User: The target is the sugar phosphatase YidA from Gammaproteobacteria.

Target sequence: MQAHNYLKELHMEQPGDYCITYNGALVQKAADGSTVAQTALSYDDYRFLEKLSREVGSHFHALDRTTLYTANRDISYYTVHESFVATIPLVFCEAEKMDPNTQFLKVMMIDEPAILDQAIARIPQEVKEKYTVLKSAPYFLEILDKRVNKGTGVKSLADVLGIKPEEIMAIGDQENDIAMIEYAGVGVAMDNAIPSVKEVANFVTKSNLDV

Starting minibinder: SELTASELYDRIRRPENTMEEVNRLVDAAVVAYLKELAEGKRFLIAVTDLLGNYDPDTVYVRYV

This is the structural model for those sequences.
Amino acid sequence: MQAHNYLKELHMEQPGDYCITYNGALVQKAADGSTVAQTALSYDDYRFLEKLSREVGSHFHALDRTTLYTANRDISYYTVHESFVATIPLVFCEAEKMDPNTQFLKVMMIDEPAILDQAIARIPQEVKEKYTVLKSAPYFLEILDKRVNKGTGVKSLADVLGIKPEEIMAIGDQENDIAMIEYAGVGVAMDNAIPSVKEVANFVTKSNLDV
Amino acid sequence: SELTASELYDRIRRPENTMEEVNRLVDAAVVAYLKELAEGKRFLIAVTDLLGNYDPDTVYVRYV
């Protein structure tokens, strides 16, 4: 909430701005959506994770830049909800018929919280270490390439632009912001940031939230 | 001339402020603070997205 207001004060919505989405997996120019960099799961990762979702008992879908795919014939409410909210087309495609050149930015296990929690408990620890794994909601488990985080996303953009960490300022408040705050030469924590974010930041902003 | 971050934060404490005035002063103070940290240098500024219909996996970036 506060960072959004600060973005408006900085006029970060101007032409020539960039967006980093999918927790760092996709870097785009804000003006036209053209891709600057991306980090996708391999086809073999998709096939493994889709099969794993069936073994652990969770609904599953995968996203490339344009399309949400599922091989579930009993389509989850949460898959339909994701398609609707994100305004992304939903396509049924059997995993074995998936185009091997598809560039998946992320895959998701999605279910009612109790079902999802049971499925997560059945995922082998080696798998949880092999990928970037995060819950974005009680009913959403997101799985991305291991290299993906907001820090590597910022680094990818900076490399394309020829910009070094000492010329980067990163501002955040949550656990998934830590990597970009650590990477940047100037890390800034919001006043309402969790303690672990403040620990890695060089500076902390002030806020009216403590009034 | 422009107020410093410190001067803007001091104005936040004024008892006559409305909530809208407090929010504007906080936003202005954070902007002033970032400008002071920049020390006139150019930075690539990366800020996490906390919009109301937001995506916490998104970062907005500008080279200023």

The structures and the changes in binding all come from a computational model, and none is measured.

What does Leu44Lys do to the binder?

Advisor: Computed binding goes down. Leu44, on the binder's first strand, rests against the target's Leu157, Ile163 and Ile168, while its backbone pairs with Glu167 and Met169. With lysine, the model finds no reliable placement for the binder, probably because a charge is costly to bury among those nonpolar side chains.

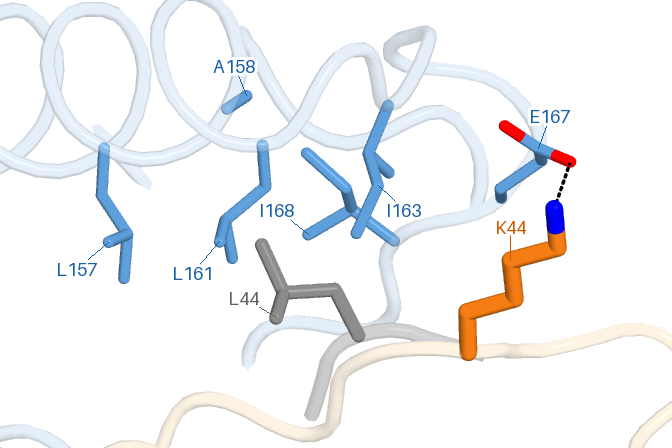
Leu44Lys, with the old side chain in gray, the new one in orange, and target residues including Leu157, Ile163 and Ile168 in blue. Only one of the repeated predictions is pictured each time, with dashes for its possible hydrogen bonds; some don't hold up in repeat predictions, and the text doesn't count them.

User: How about Tyr9Leu?

Advisor: This swap lowers computed binding. The binder's Tyr9 lies against the target's Lys206 and hydrogen-bonds to its backbone. The mutant's position is uncertain, but leucine has no hydroxyl to offer, so losing that bond is a plausible cause.

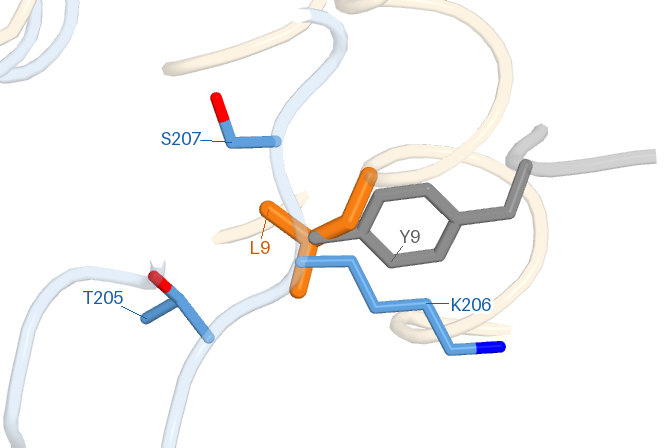
Tyr9Leu, overlaid on the earlier pose, beside target Thr205, Lys206 and Ser207.

User: What happens with Val59Tyr?

Advisor: Computed binding falls. Val59, on the binder's second strand, pairs its backbone with the target's Ile20 and fits among Ile20, Lys150 and Met180. The mutant cannot be placed with confidence, which suggests that an aromatic ring is too large for this space.

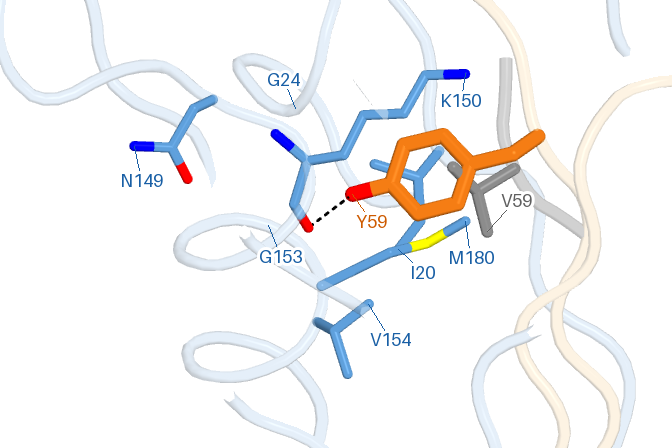
Val59Tyr among target Ile20, Lys150, Val154 and Met180.

User: And Tyr33Lys?

Advisor: Computed binding stays about level, so the starting design remains the baseline. The binder's Tyr33 touches the target's Phe203 and Thr205 and hydrogen-bonds to the backbone of Val204, whereas lysine finds no lasting partner. The binder shifts, losing contacts with target Lys206, Leu7 and His4, while its Tyr60 reaches target Met12. The tyrosine's original contacts seem dispensable.

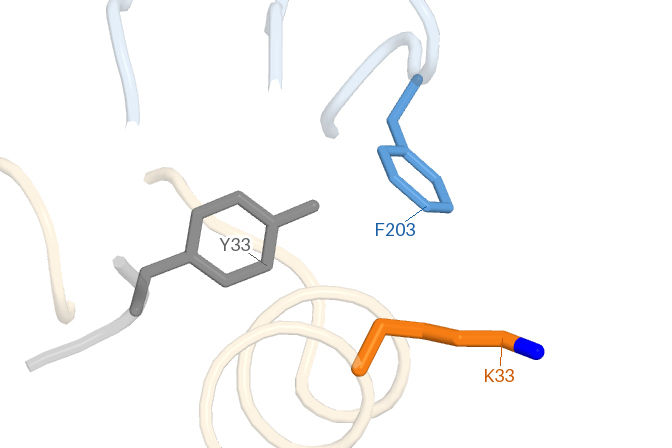
Tyr33Lys near target Phe203, with the old binder overlaid on the new pose.

User: What about Val30Leu + Leu34Tyr + Leu44His + Val59Asp?

Advisor: Computed binding drops sharply. In the baseline, the binder's Val30 meets target Tyr6 and Thr205, its Leu34 meets target Met169 and Ile171, and its Leu44 and Val59 seat the two strands. The mutant has no dependable pose. Putting polar or charged groups on largely nonpolar surfaces probably hurts, though no single swap can be blamed.

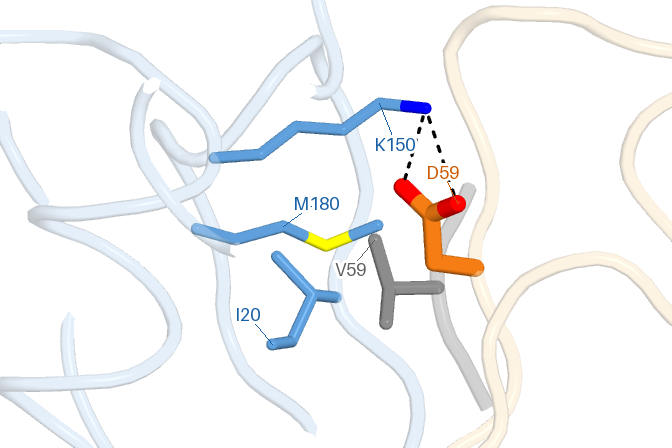
Val59Asp beside target Ile20, Lys150 and Met180.

User: How does Ile45Leu fare?

Advisor: It takes computed binding down. Ile45, on the binder's first strand, only grazes the target's Met169 and Ile171, so its contacts do not explain why the mutant lacks a clear placement. One possibility is that isoleucine, which branches close to the backbone, favors a strand more than leucine does.

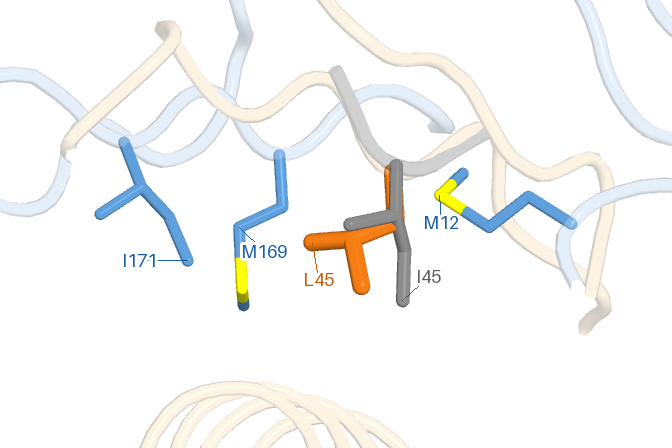
Ile45Leu near target Met12, Met169 and Ile171.

User: What does Tyr9Gln do?

Advisor: Computed binding declines. The predicted complex becomes uncertain, with no evidence that glutamine keeps the tyrosine's hold on target Lys206. Since both nonpolar leucine and polar glutamine fall short, the starting pose may depend on the ring's shape and reach as well as its hydroxyl.

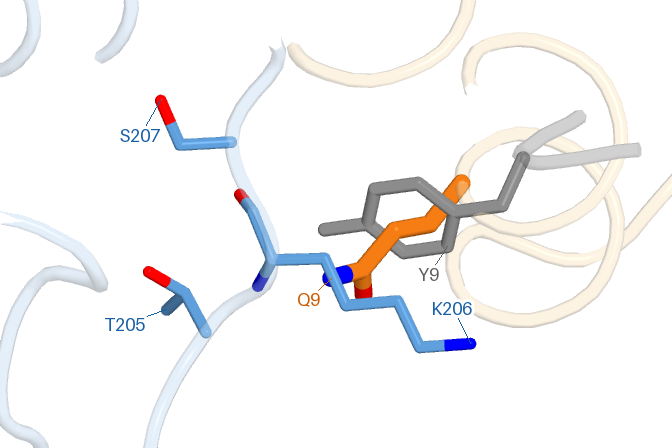
Tyr9Gln, overlaid on the earlier pose, next to target Thr205, Lys206 and Ser207.

User: And Leu37Trp?

Advisor: Computed binding is lower for this mutant. The binder's Leu37 leans on the target's Phe203. Tryptophan could in principle stack against that ring, but no convincing arrangement emerges, perhaps because it is too bulky.

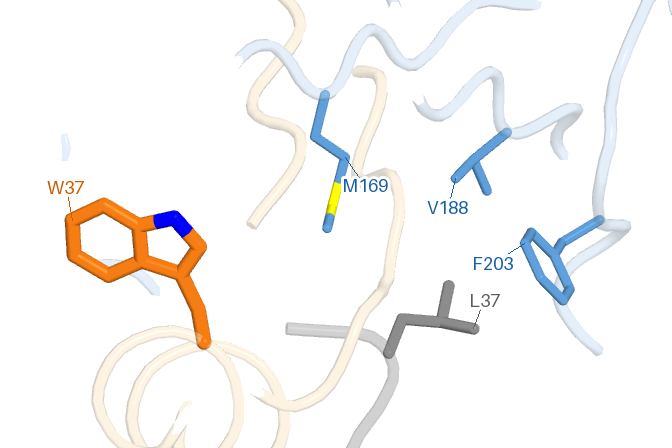
Leu37Trp, overlaid on the earlier pose, with target Met169, Val188 and Phe203.

User: What comes of Thr48Leu?

Advisor: Computed binding goes down. Thr48, just past the binder's first strand, hydrogen-bonds to the target's Lys150 and Asp177, touches Gly172 and pairs its backbone with Ile171. Leucine leaves the pose unresolved. A small hydroxyl-bearing side chain likely suits these charged neighbors better than a larger hydrocarbon.

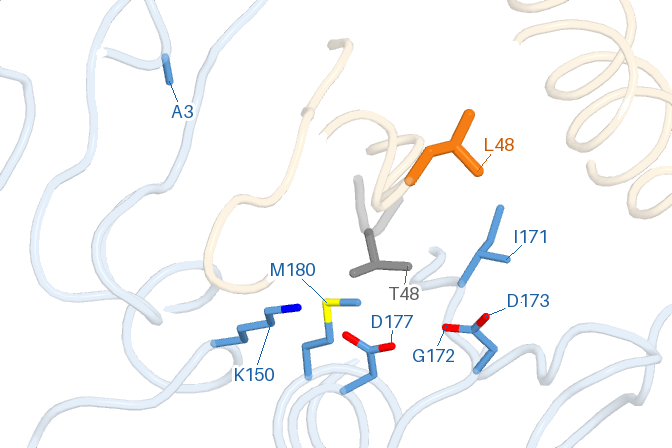
Thr48Leu among target Lys150, Ile171, Gly172 and Asp177.

User: How about Phe43Asp + Ile45Phe + Leu51Ile + Tyr63Phe?

Advisor: Together they send computed binding far down. The binder's Phe43 normally lies across target Glu167, Ile168, Met169 and Val186, and its Ile45 brushes the same strand. Binder Leu51 touches target His4, and binder Tyr63 touches target Ile163. No trustworthy complex is predicted for the mutant. Aspartate may be repelled by target Glu167, but the swaps' effects cannot be separated.

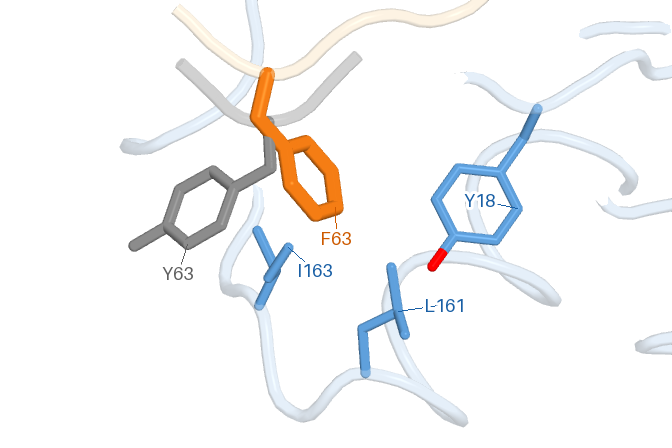
Tyr63Phe beside target Tyr18, Leu161 and Ile163.

User: What happens with Ala46Lys?

Advisor: Computed binding falls steeply. Ala46 sits where the binder's first strand makes backbone hydrogen bonds with the target's Met169 and Ile171. With lysine, the model cannot settle on a pose. Such close strand pairing probably leaves little room for a long, charged side chain.

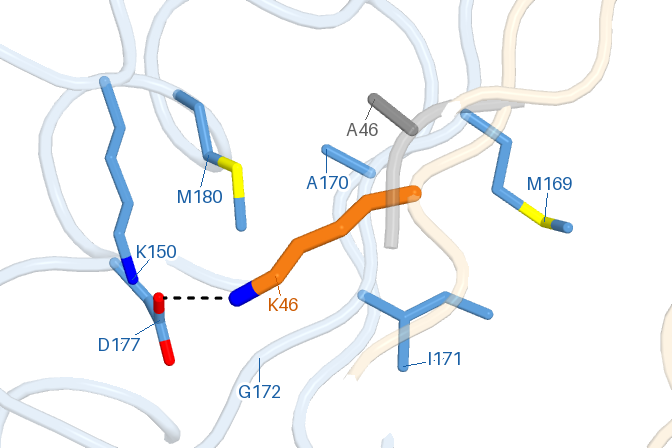
Ala46Lys with target Met169, Ala170, Ile171 and Met180.

User: And Phe43Met?

Advisor: Computed binding goes up sharply, and this mutant becomes the baseline. Where phenylalanine covers target Glu167, Ile168, Met169 and Val186, methionine only skims Ile163 and Glu167. The binder shifts, and its Tyr33 leaves target Phe203 for the patch that Phe43 vacates. Binder Met19 reaches target Asn192, and binder Asn23 meets target Met190 and the backbone of Asp191. Meanwhile, binder Tyr9 and Leu34 let go of target Lys206 and Met169, respectively. The gain seems to come from this rearrangement more than from methionine's own contacts.

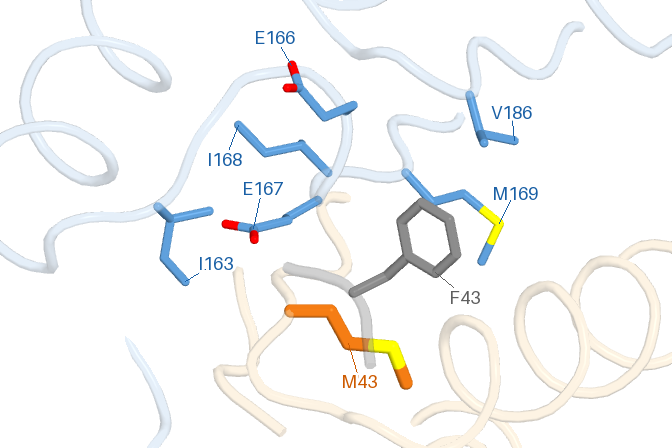
Phe43Met near target Ile163, Glu167, Met169 and Val186.

User: What does Asn23His + Tyr33Phe + Met43Phe + Tyr54Arg do to that baseline?

Advisor: Computed binding goes down a long way. The binder moves, and its His23 keeps none of asparagine's contacts with target Met190, Asp191 and Thr205. Binder Phe33 retains only target Met169 from the tyrosine's patch, and binder Phe43 touches target Glu167. Position 54 trades packing against target Tyr6 and Leu10 for a salt bridge with Asp173. The new contacts apparently fail to offset the losses, though the responsible swap is unclear.

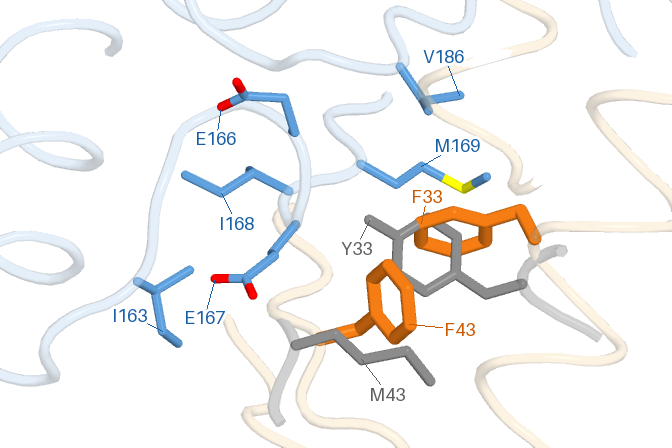
Tyr33Phe + Met43Phe with target Glu167, Ile168, Met169 and Val186.

User: What about Asn23His alone?

Advisor: Computed binding is essentially unchanged, and the baseline keeps asparagine. Histidine preserves the hydrogen bond to target Thr205 and spreads over Met190, Asp191, Asn192, Lys206 and Ser207, but loses the bond to Asp191's backbone. Touching more residues brings no predicted gain here, and this swap alone does not account for the previous mutant's drop.

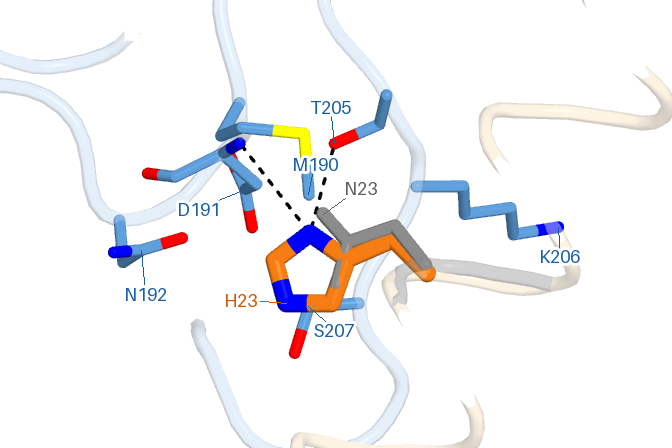
Asn23His among target Met190, Asp191, Asn192 and Thr205.

User: How does Arg13Leu + Tyr33Phe + Met43Phe + Tyr54Arg fare?

Advisor: Computed binding rises, making this the new baseline. The binder's Leu13 touches target Met12, as arginine does. Its Phe33 gives up tyrosine's hydrogen bonds but still covers target Glu167, Ile168, Met169 and Val186, while its Phe43 touches Glu167. Binder Arg54 loses target Leu10 but stays against Tyr6 and hydrogen-bonds to it. Binder Thr48 regains its bonds to target Lys150 and Asp177.

Three of these swaps also appear in the combination that drops so far, so context matters. Leucine may suit the nonpolar target Met12 better than arginine does, but this mutant also keeps the binder's Asn23, so Leu13 cannot take sole credit.

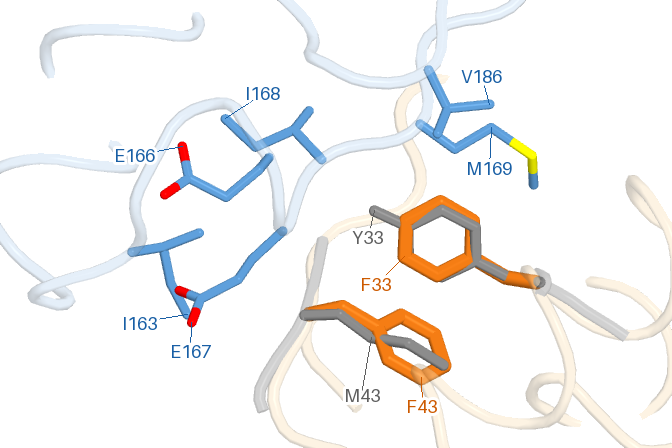
Tyr33Phe + Met43Phe beside target Ile163, Glu167, Met169 and Val186.

User: What happens with Pro15Phe?

Advisor: There is a large fall in computed binding. Pro15, in a binder loop, rests on the target's Leu10, whereas phenylalanine meets Asp17. The binder shifts, picking up contacts with target Ile171, Phe203 and Asn208 but losing those with Met12 and Asn192. Proline's rigidity may hold the loop in a shape that lets its neighbors reach their partners.

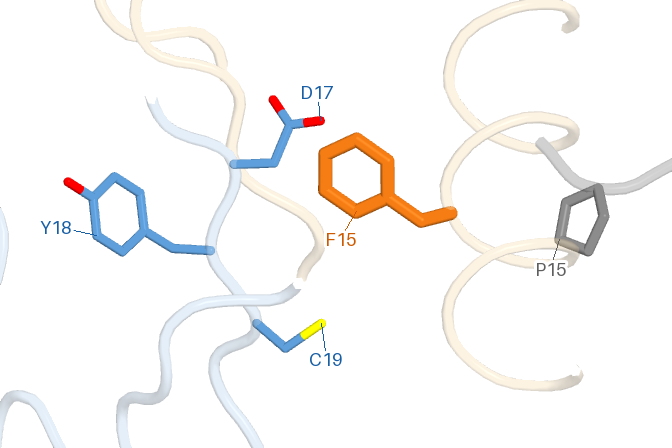
Pro15Phe near target Asp17, Tyr18 and Cys19, with the old binder overlaid on the new pose.

User: And Leu44Trp?

Advisor: Computed binding goes down, so leucine stays. Tryptophan keeps the backbone pairing and the contacts with target Leu157, Ala158, Ile163 and Ile168, and adds Val154. Elsewhere, binder Pro15 gains target Tyr6, while binder Arg42 loses target Ile163. These contacts do not clearly explain the decline, although the larger ring may crowd the pocket.

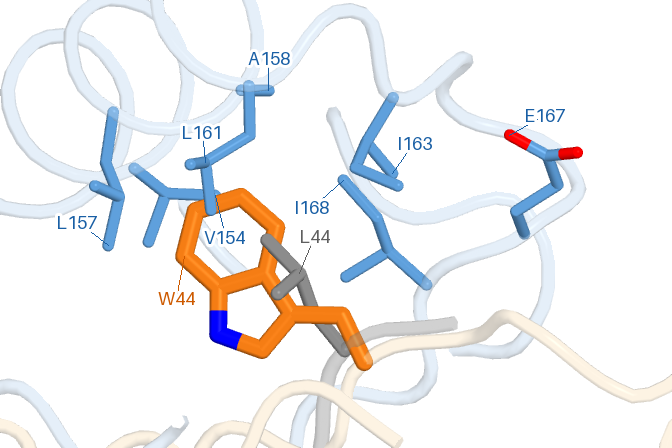
Leu44Trp among target Val154, Leu157, Ala158, Ile163 and Ile168.

User: Which design comes out best overall?

Advisor: It is the starting binder with Arg13Leu + Tyr33Phe + Tyr54Arg, position 43 having returned to phenylalanine. Its computed binding is far above the start's, and its interface is predicted with confidence.

Final sequence: SELTASELYDRILRPENTMEEVNRLVDAAVVAFLKELAEGKRFLIAVTDLLGNRDPDTVYVRYV

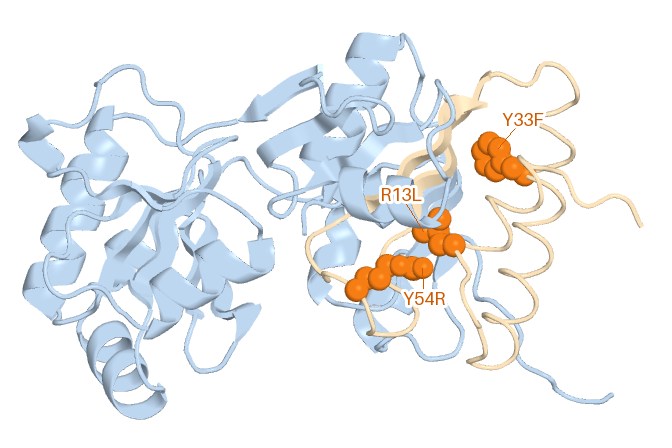
The whole final complex, with the target in pale blue, the binder in pale orange, and Arg13Leu + Tyr33Phe + Tyr54Arg as orange spheres.

User: What does this target want from a binder?

Advisor: The predictions favor two binder strands that pair with the target's backbone, one along Glu167 to Ile171 and the other along Gly16 to Ile20. On and beside these binder strands, they favor a medium nonpolar side chain at 44, isoleucine at 45, a tiny residue at 46, a small hydrogen-bonding one at 48 and a compact nonpolar one at 59.

Around that core, the best modelled design puts an aromatic ring at 33 against target Met169 and Val186, and a polar side chain at 23 against target Thr205. Its Leu13, Pro15 and Arg54 meet the target's Met12, Leu10 and Tyr6, respectively, although the swaps at 13, 33 and 54 are supported only as a group.

The predictions argue against lysine at binder positions 44 and 46, large rings at 15, 37, 44 and 59, and leucine or glutamine in place of Tyr9. They also favor judging each combination as a whole, because the binder can shift and extra contacts need not raise computed binding.